A nanobody against an Exiguobacterium DUF2922 protein

The surface covered by the binder combined strand, loop and helical parts of the target, a DUF2922 domain-containing protein from Exiguobacterium, possibly represented here by a single domain. All structures and outcomes were computed, and the effect of each change was inferred from predicted complexes rather than measured.

Target sequence: MTDTKLEISFLDAFHKVVRFRLNNVKQPVDTQKVEALADFMVANDPLAKNVMEWTEIKMIEGTQTVLSEK

Starting nanobody: EVQLLESGGGLVQAGDSLRLSCAASGRTFSTLFMGWFRQAPGKEREFVAAIFLVLDSTYYADSVKGRFTISRDNAKNTVYLQMNSLKPEDTAIYYCAAMSLLFDDSYGEASEYAYWGQGTQVTVSS

Predicted starting complex, target first:
């Protein structure tokens, strides 16, 4: 299983990028639901980060191999 | 405000199954994660399972993987915990919790959950 992360990028009122990530999301990722979530976050600012618009939604995939543990 | 009401607890024998329900009411549009924690007498509250309500992604404690399944009813703001192959060590008060507006990977941290139910007792006899 590939580890899939969801990342949503926003711009805040000071023109700084704010990024939110969720690890281990199940595929396939429903783009319409994620866009609706991003729109909701801009409209309601539920995390109080003063986000003004979202700019990018992406899926980040990778394989992790443990090389050493202690 | 969000109110959570658990149901479905009881006394069962080892190997039995039980399904817990958690009905959410109030201003539920701001809750993005719901989950279950449990607390046995004399122990700390322990993460059991969580679901991210936007994508239905599910997360489990290692001790319950393969035996418990978290799910939800899209129409009713209700989350379920199906508990199969129950063991005496599963005996605890099970709490439903909802994370407020935070969107992060802290779904296993009880301190991040803003809303809690009263709990429902699950007792598994040997």

Residues were numbered sequentially along each chain, not by an antibody scheme. Every substitution was in the binder, and each candidate was built from and compared with the best design so far. The starting design could not be placed on the target with confidence.

(1) Phe52 to Tyr in CDR2, with Phe103 to Tyr in CDR3, came out behind in the prediction. Each added a hydroxyl to an aromatic ring, but neither design had a reliable pose, so contacts could not explain the difference. The starting design was retained.

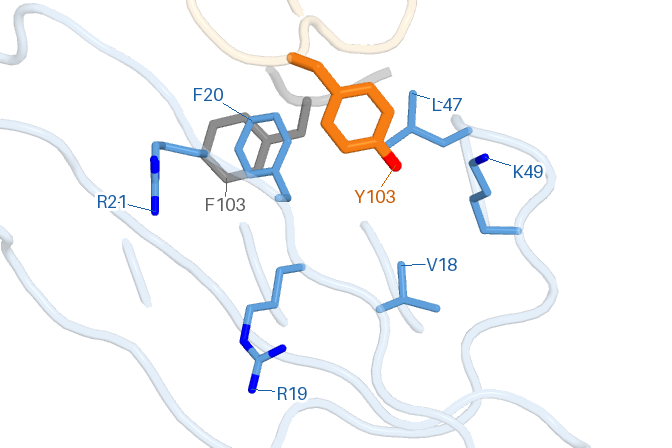
Phe103 to Tyr near target Phe20, Leu47 and Lys49, with the old binder laid onto the new pose; in all close-ups the old side chain is gray, the new one orange and target residues blue. Only one of the repeated predictions is pictured each time, with dashes for its possible hydrogen bonds; a bond that most other predictions lack is treated as absent in the text.

(2) Phe29 to Tyr in CDR1 and Ser57 to Asn in CDR2 made binding more likely, by the model. A defined pose emerged, in which Asn57 rested against target Leu22 and hydrogen-bonded to the backbone of target Asn23. Tyr29 made no consistent contact. An amide reaches farther than a serine hydroxyl and may have suited this exposed backbone, although the substitutions were not tested apart. Both were kept.

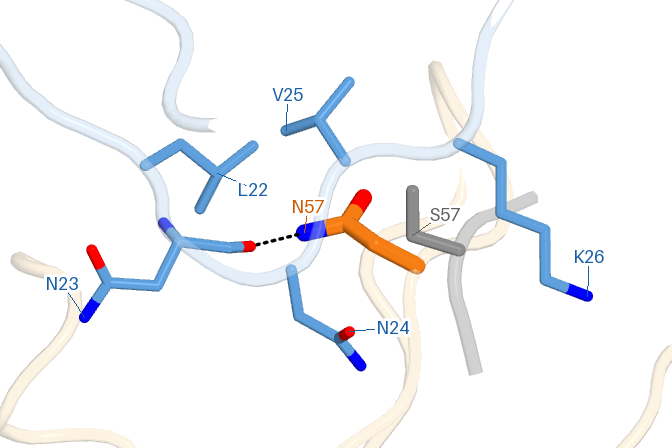
Ser57 to Asn beside target residues Leu22 to Lys26.

(3) Phe52 to Tyr with Tyr59 to Val, both in CDR2, fell behind in the prediction, and the pose became uncertain. Phe52 had lain against target Leu22 and Leu37, a nonpolar setting that might accommodate a hydroxyl poorly. Tyr59 had touched target Asn23 and hydrogen-bonded to its backbone, which a valine side chain cannot do. Either change could have been responsible, and neither was kept.

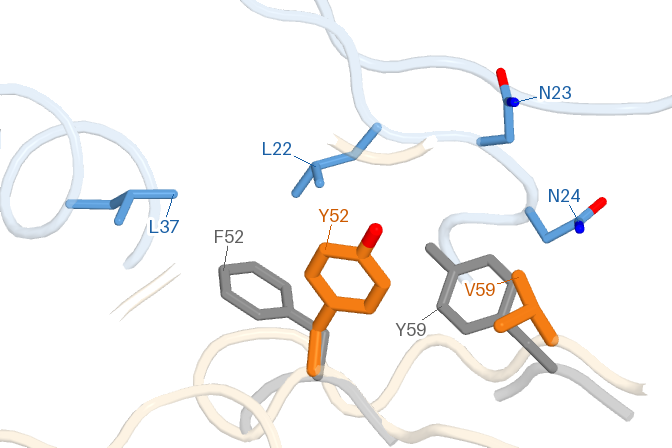
Phe52 to Tyr and Tyr59 to Val, with target Leu22, Asn23, Asn24 and Leu37.

(4) With Phe52 to Tyr and Thr58 to Tyr, the binder was far less likely to bind, by the model, and was discarded. No dependable pose remained. Thr58 had bonded to target Asn24 through its own backbone, so a bulky ring might have disturbed the local fit, adding to any cost of the hydroxyl at position 52.

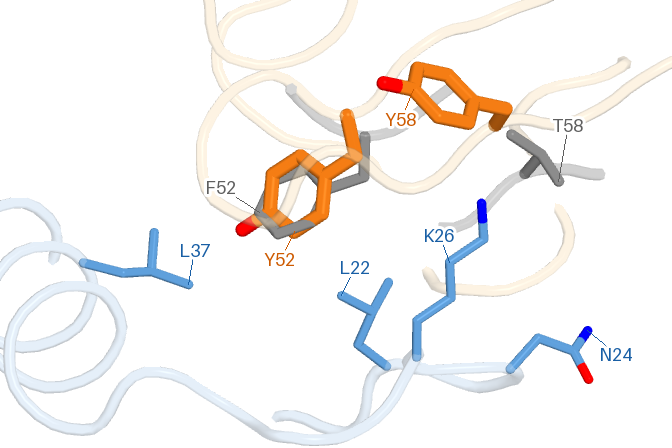
Phe52 to Tyr and Thr58 to Tyr, with target Leu22, Asn24, Lys26 and Leu37.

(5) Val54 to Ser in CDR2 and Leu101 to Pro in CDR3 came out behind in the prediction and were dropped. Val54 had contacted target Lys33, and Leu101 had lain against target Phe20, Met41, Pro46 and Leu47. The candidate could not be placed reliably. Serine offered less nonpolar surface, and proline may have constrained CDR3 unfavorably.

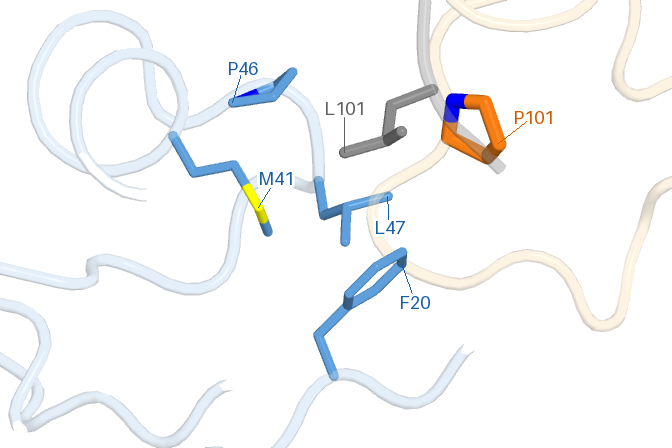
Leu101 to Pro, laid onto the earlier pose, with target Phe20, Met41, Pro46 and Leu47.

(6) Ser100 to Asp and Leu102 to Trp, both in CDR3, put the candidate far behind in the prediction, with no trustworthy pose. Ser100 had only grazed target Pro46, and Leu102 had grazed target Phe20 and Leu47. A charge and a large ring may have fitted this nonpolar patch poorly, though such light contacts explained little. Both were rejected.

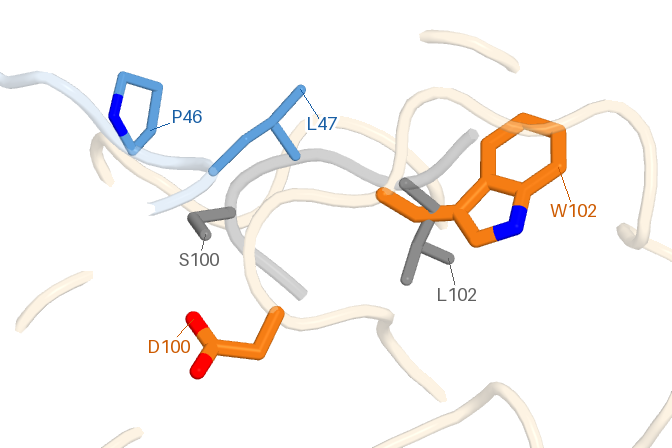
Leu102 to Trp and Ser100 to Asp near target Pro46 and Leu47.

(7) Val54 to Pro and Thr58 to Asn, both in CDR2, came out ahead in the prediction. Pro54 met target Leu37, whereas valine had met target Lys33. Asn58 lost the bond to target Asn24, but binder Asn57 gained hydrogen bonds to the backbone of target Asn24 and Lys26. Binder Leu32 also reached target Pro46, while Leu55 left target Val25 and Leu101 left target Phe20 and Met41. The pair seemed to have reseated the binder, perhaps through proline stiffening CDR2, and was carried forward.

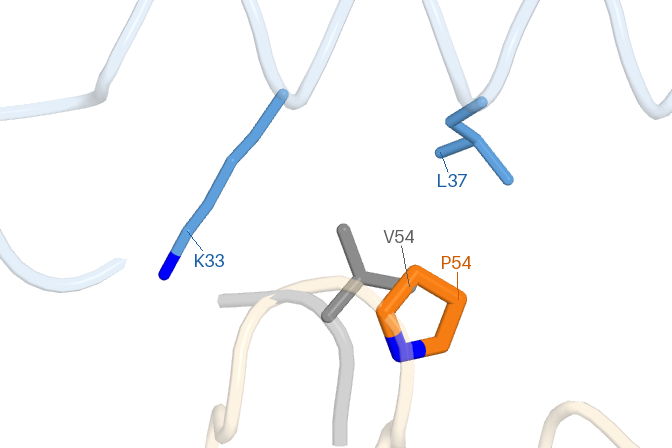
Val54 to Pro beside target Lys33 and Leu37.

(8) Tyr29 to Arg with Asp104 to Asn in CDR3 made binding less likely, by the model. Tyr29 had brushed target Phe40 and Asn44, and arginine brushed only Phe40. Asp104 had contacted target Phe20 and Arg21, whereas asparagine held no steady contact, possibly because the charge attraction to Arg21 was gone. Binder Leu102 also lost its packing and backbone hydrogen bond with target Pro46. The pair was dropped.

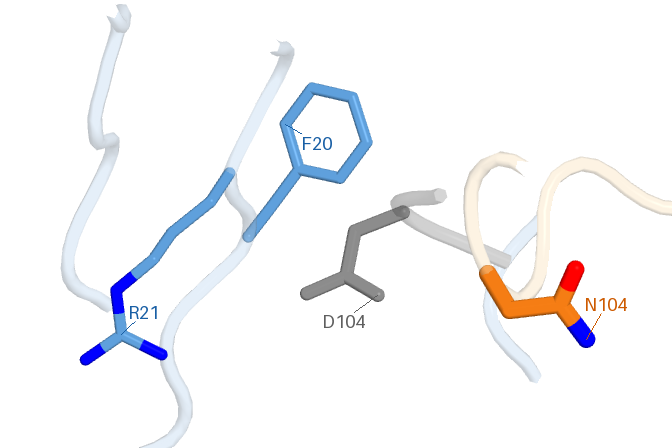
Asp104 to Asn near target Phe20 and Arg21.

(9) Asp56 to Gln and Tyr59 to His, both in CDR2, left the candidate far behind in the prediction and without a clear pose. The backbone of Asp56 had bonded to target Lys26, and Tyr59 to the backbone of target Asn23. Histidine, like valine earlier, may have lacked the reach for the latter bond, while glutamine removed a negative charge near the lysine. Neither was retained.

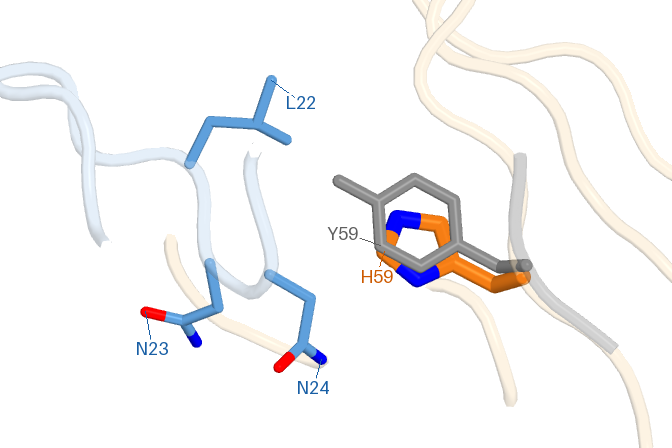
Tyr59 to His beside target Leu22, Asn23 and Asn24.

(10) Leu55 to Trp, alone in CDR2, made the binder far less likely to bind, by the model. Leucine had lightly touched target Leu6, Leu22, Lys33 and Val34, and the pose did not survive its replacement. Those loose contacts apparently did not signal room for an indole ring. Leu55 stayed.

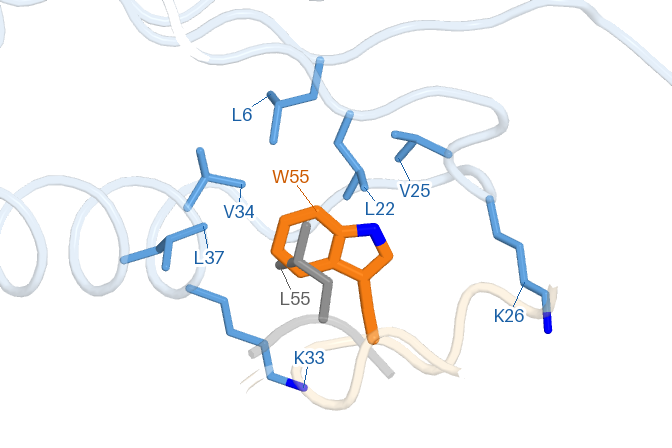
Leu55 to Trp among target Leu6, Leu22, Lys33, Val34 and Leu37.

(11) Asp56 to Asn and Asp104 to Ile came out behind in the prediction and were set aside. Asn56 only skimmed target Lys26, without the earlier backbone bond. Ile104 still contacted target Phe20 but not Arg21, and binder Asn57 lost contact with target Val25. Both substitutions removed a negative charge near a basic target residue, a plausible cost.

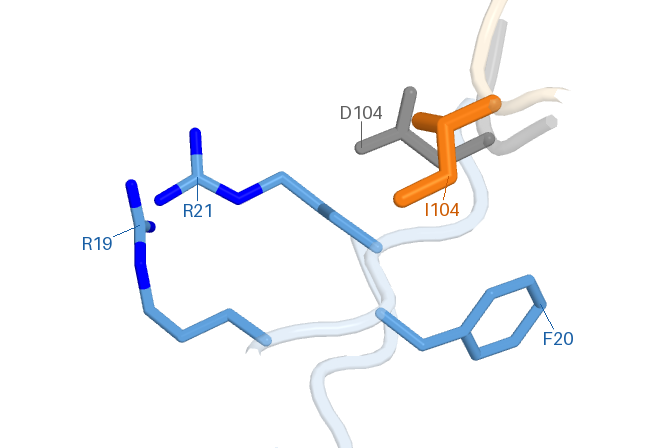
Asp104 to Ile near target Arg19, Phe20 and Arg21.

(12) For Leu55 to Gly with Leu102 to Ile, binding was far less likely, by the model, and the pose was unresolved. Glycine removed the side chain facing target Leu6, Leu22, Lys33 and Val34. Leu102 had nestled against target Phe20, Pro46 and Leu47, with a backbone-to-backbone hydrogen bond to Pro46, an arrangement that isoleucine's branching near the backbone might have hindered. Both leucines were retained.

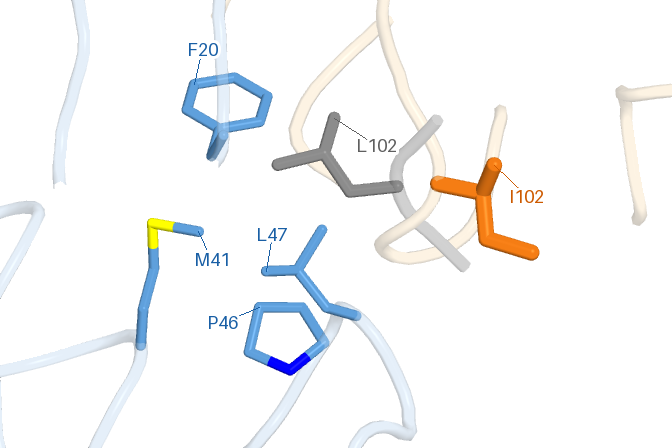
Leu102 to Ile, laid onto the earlier pose, with target Phe20, Met41, Pro46 and Leu47.

(13) Asp56 to Trp and Ser100 to Ile finished far behind in the prediction, with no credible pose, and were discarded. Asp56, whose backbone had bonded to target Lys26, again lost its charge. Ser100 had no stable target contact, so any cost there may have come from a larger residue altering the shape of CDR3.

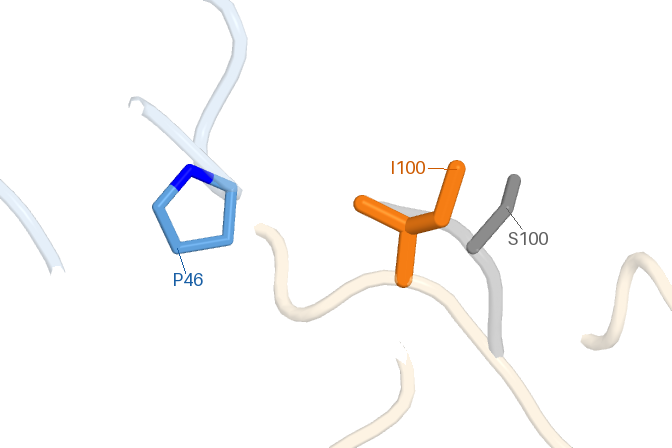
Ser100 to Ile, laid onto the earlier pose, near target Pro46.

(14) Ser30 to Tyr in CDR1 and Glu112 to Tyr in CDR3 made binding more likely, by the model. Serine had just reached target Phe40, whereas the longer Tyr30 settled against target Asn44. Position 112 made no lasting contact in either form. Binder Leu102 gained target Met41 and Asp105 gained target Asn23, while Asp104 lost target Arg21. Broader coverage of the helix may have helped, though neither substitution was isolated. Both were adopted.

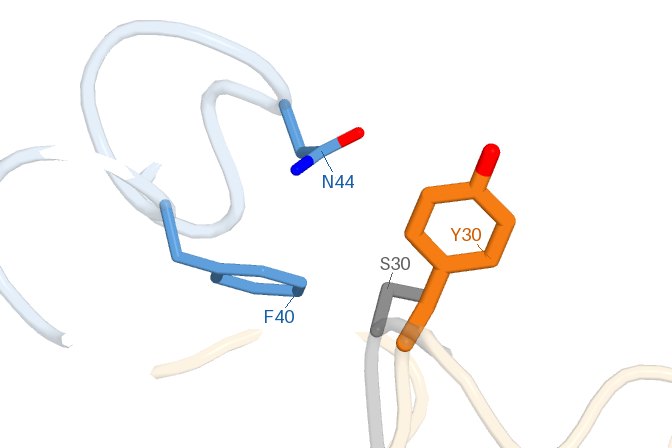
Ser30 to Tyr beside target Phe40 and Asn44.

(15) Phe33 to Trp in CDR1 with Leu101 to Asn moved ahead in the prediction. Trp33 kept the contact with target Leu22, offering it a broader ring. Leu101 had by then only grazed target Pro46 and Ala48, so a polar residue that still grazed Pro46 probably sacrificed little. Binder Tyr59 regained packing against target Asn23, and Asp104 left target Phe20. The pair was carried forward.

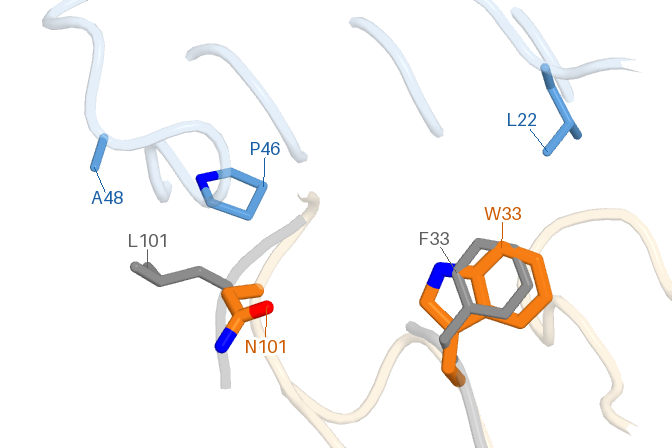
Phe33 to Trp and Leu101 to Asn, with target Leu22, Pro46 and Ala48.

(16) Met99 to Arg, alone in CDR3, came out ahead in the prediction and was kept. Neither side chain touched the target consistently, so the contacts did not account for the gain.

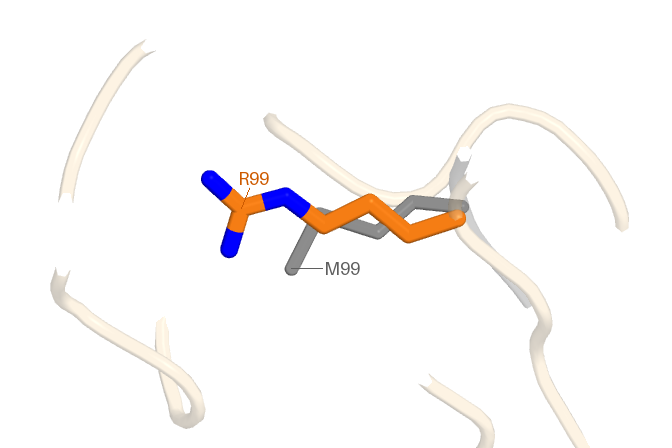
Met99 to Arg, with no target residue close enough to be drawn.

(17) Tyr30 to Ile and Phe52 to Trp made the binder far less likely to bind, by the model, and no firm pose was found. Tyr30 had covered target Phe40 and Asn44, which the shorter isoleucine might not span. Phe52 had fitted against target Phe20, Leu22 and Leu37, where tryptophan may have been too large. Both were rejected.

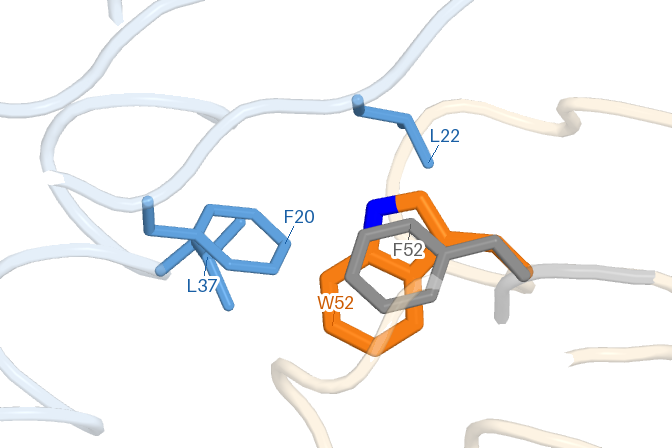
Phe52 to Trp, laid onto the earlier pose, with target Phe20, Leu22 and Leu37.

Candidate 16 was the best design overall, with a confidently modelled interface, and was far more likely to bind than the starting design, by the model. It carried Tyr29, Tyr30, Trp33, Pro54, Asn57, Asn58, Arg99, Asn101 and Tyr112.

Final nanobody: EVQLLESGGGLVQAGDSLRLSCAASGRTYYTLWMGWFRQAPGKEREFVAAIFLPLDNNYYADSVKGRFTISRDNAKNTVYLQMNSLKPEDTAIYYCAARSNLFDDSYGEASYYAYWGQGTQVTVSS

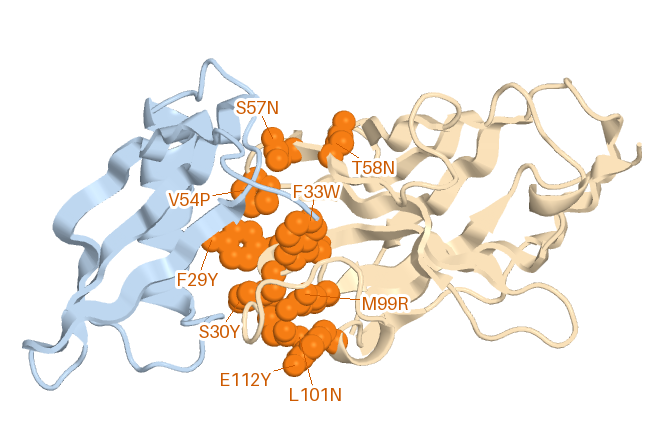
The final complex, with the target pale blue, the binder pale orange and side chains that differ from the start as orange spheres.

The predictions favored nonpolar side chains of closely matched size over the target's hydrophobic face. Binder Phe52 covered target Phe20, Leu22 and Leu37, flanked by Trp33 on Leu22, Pro54 on Leu37 and Leu55 on Lys33 and Val34. Binder Leu102 covered target Phe20, Met41, Pro46 and Leu47 and bonded to the Pro46 backbone, with Phe103 alongside on target Leu47 and Ala48. Binder Tyr29, Tyr30 and Leu32 extended the packing over target Phe40. Along the target's Asn23 to Lys26 loop, the model favored side chains able to hydrogen-bond to backbone, namely binder Asn57 and Tyr59. Arg99 was favored without direct contact.

The clearest change to avoid was tryptophan at binder position 55. Candidates that replaced Phe52, Tyr59 or Leu102, enlarged Ser100, or removed the charge of Asp56 or Asp104 also consistently fell behind in the prediction, although each of those changes was tested only alongside another.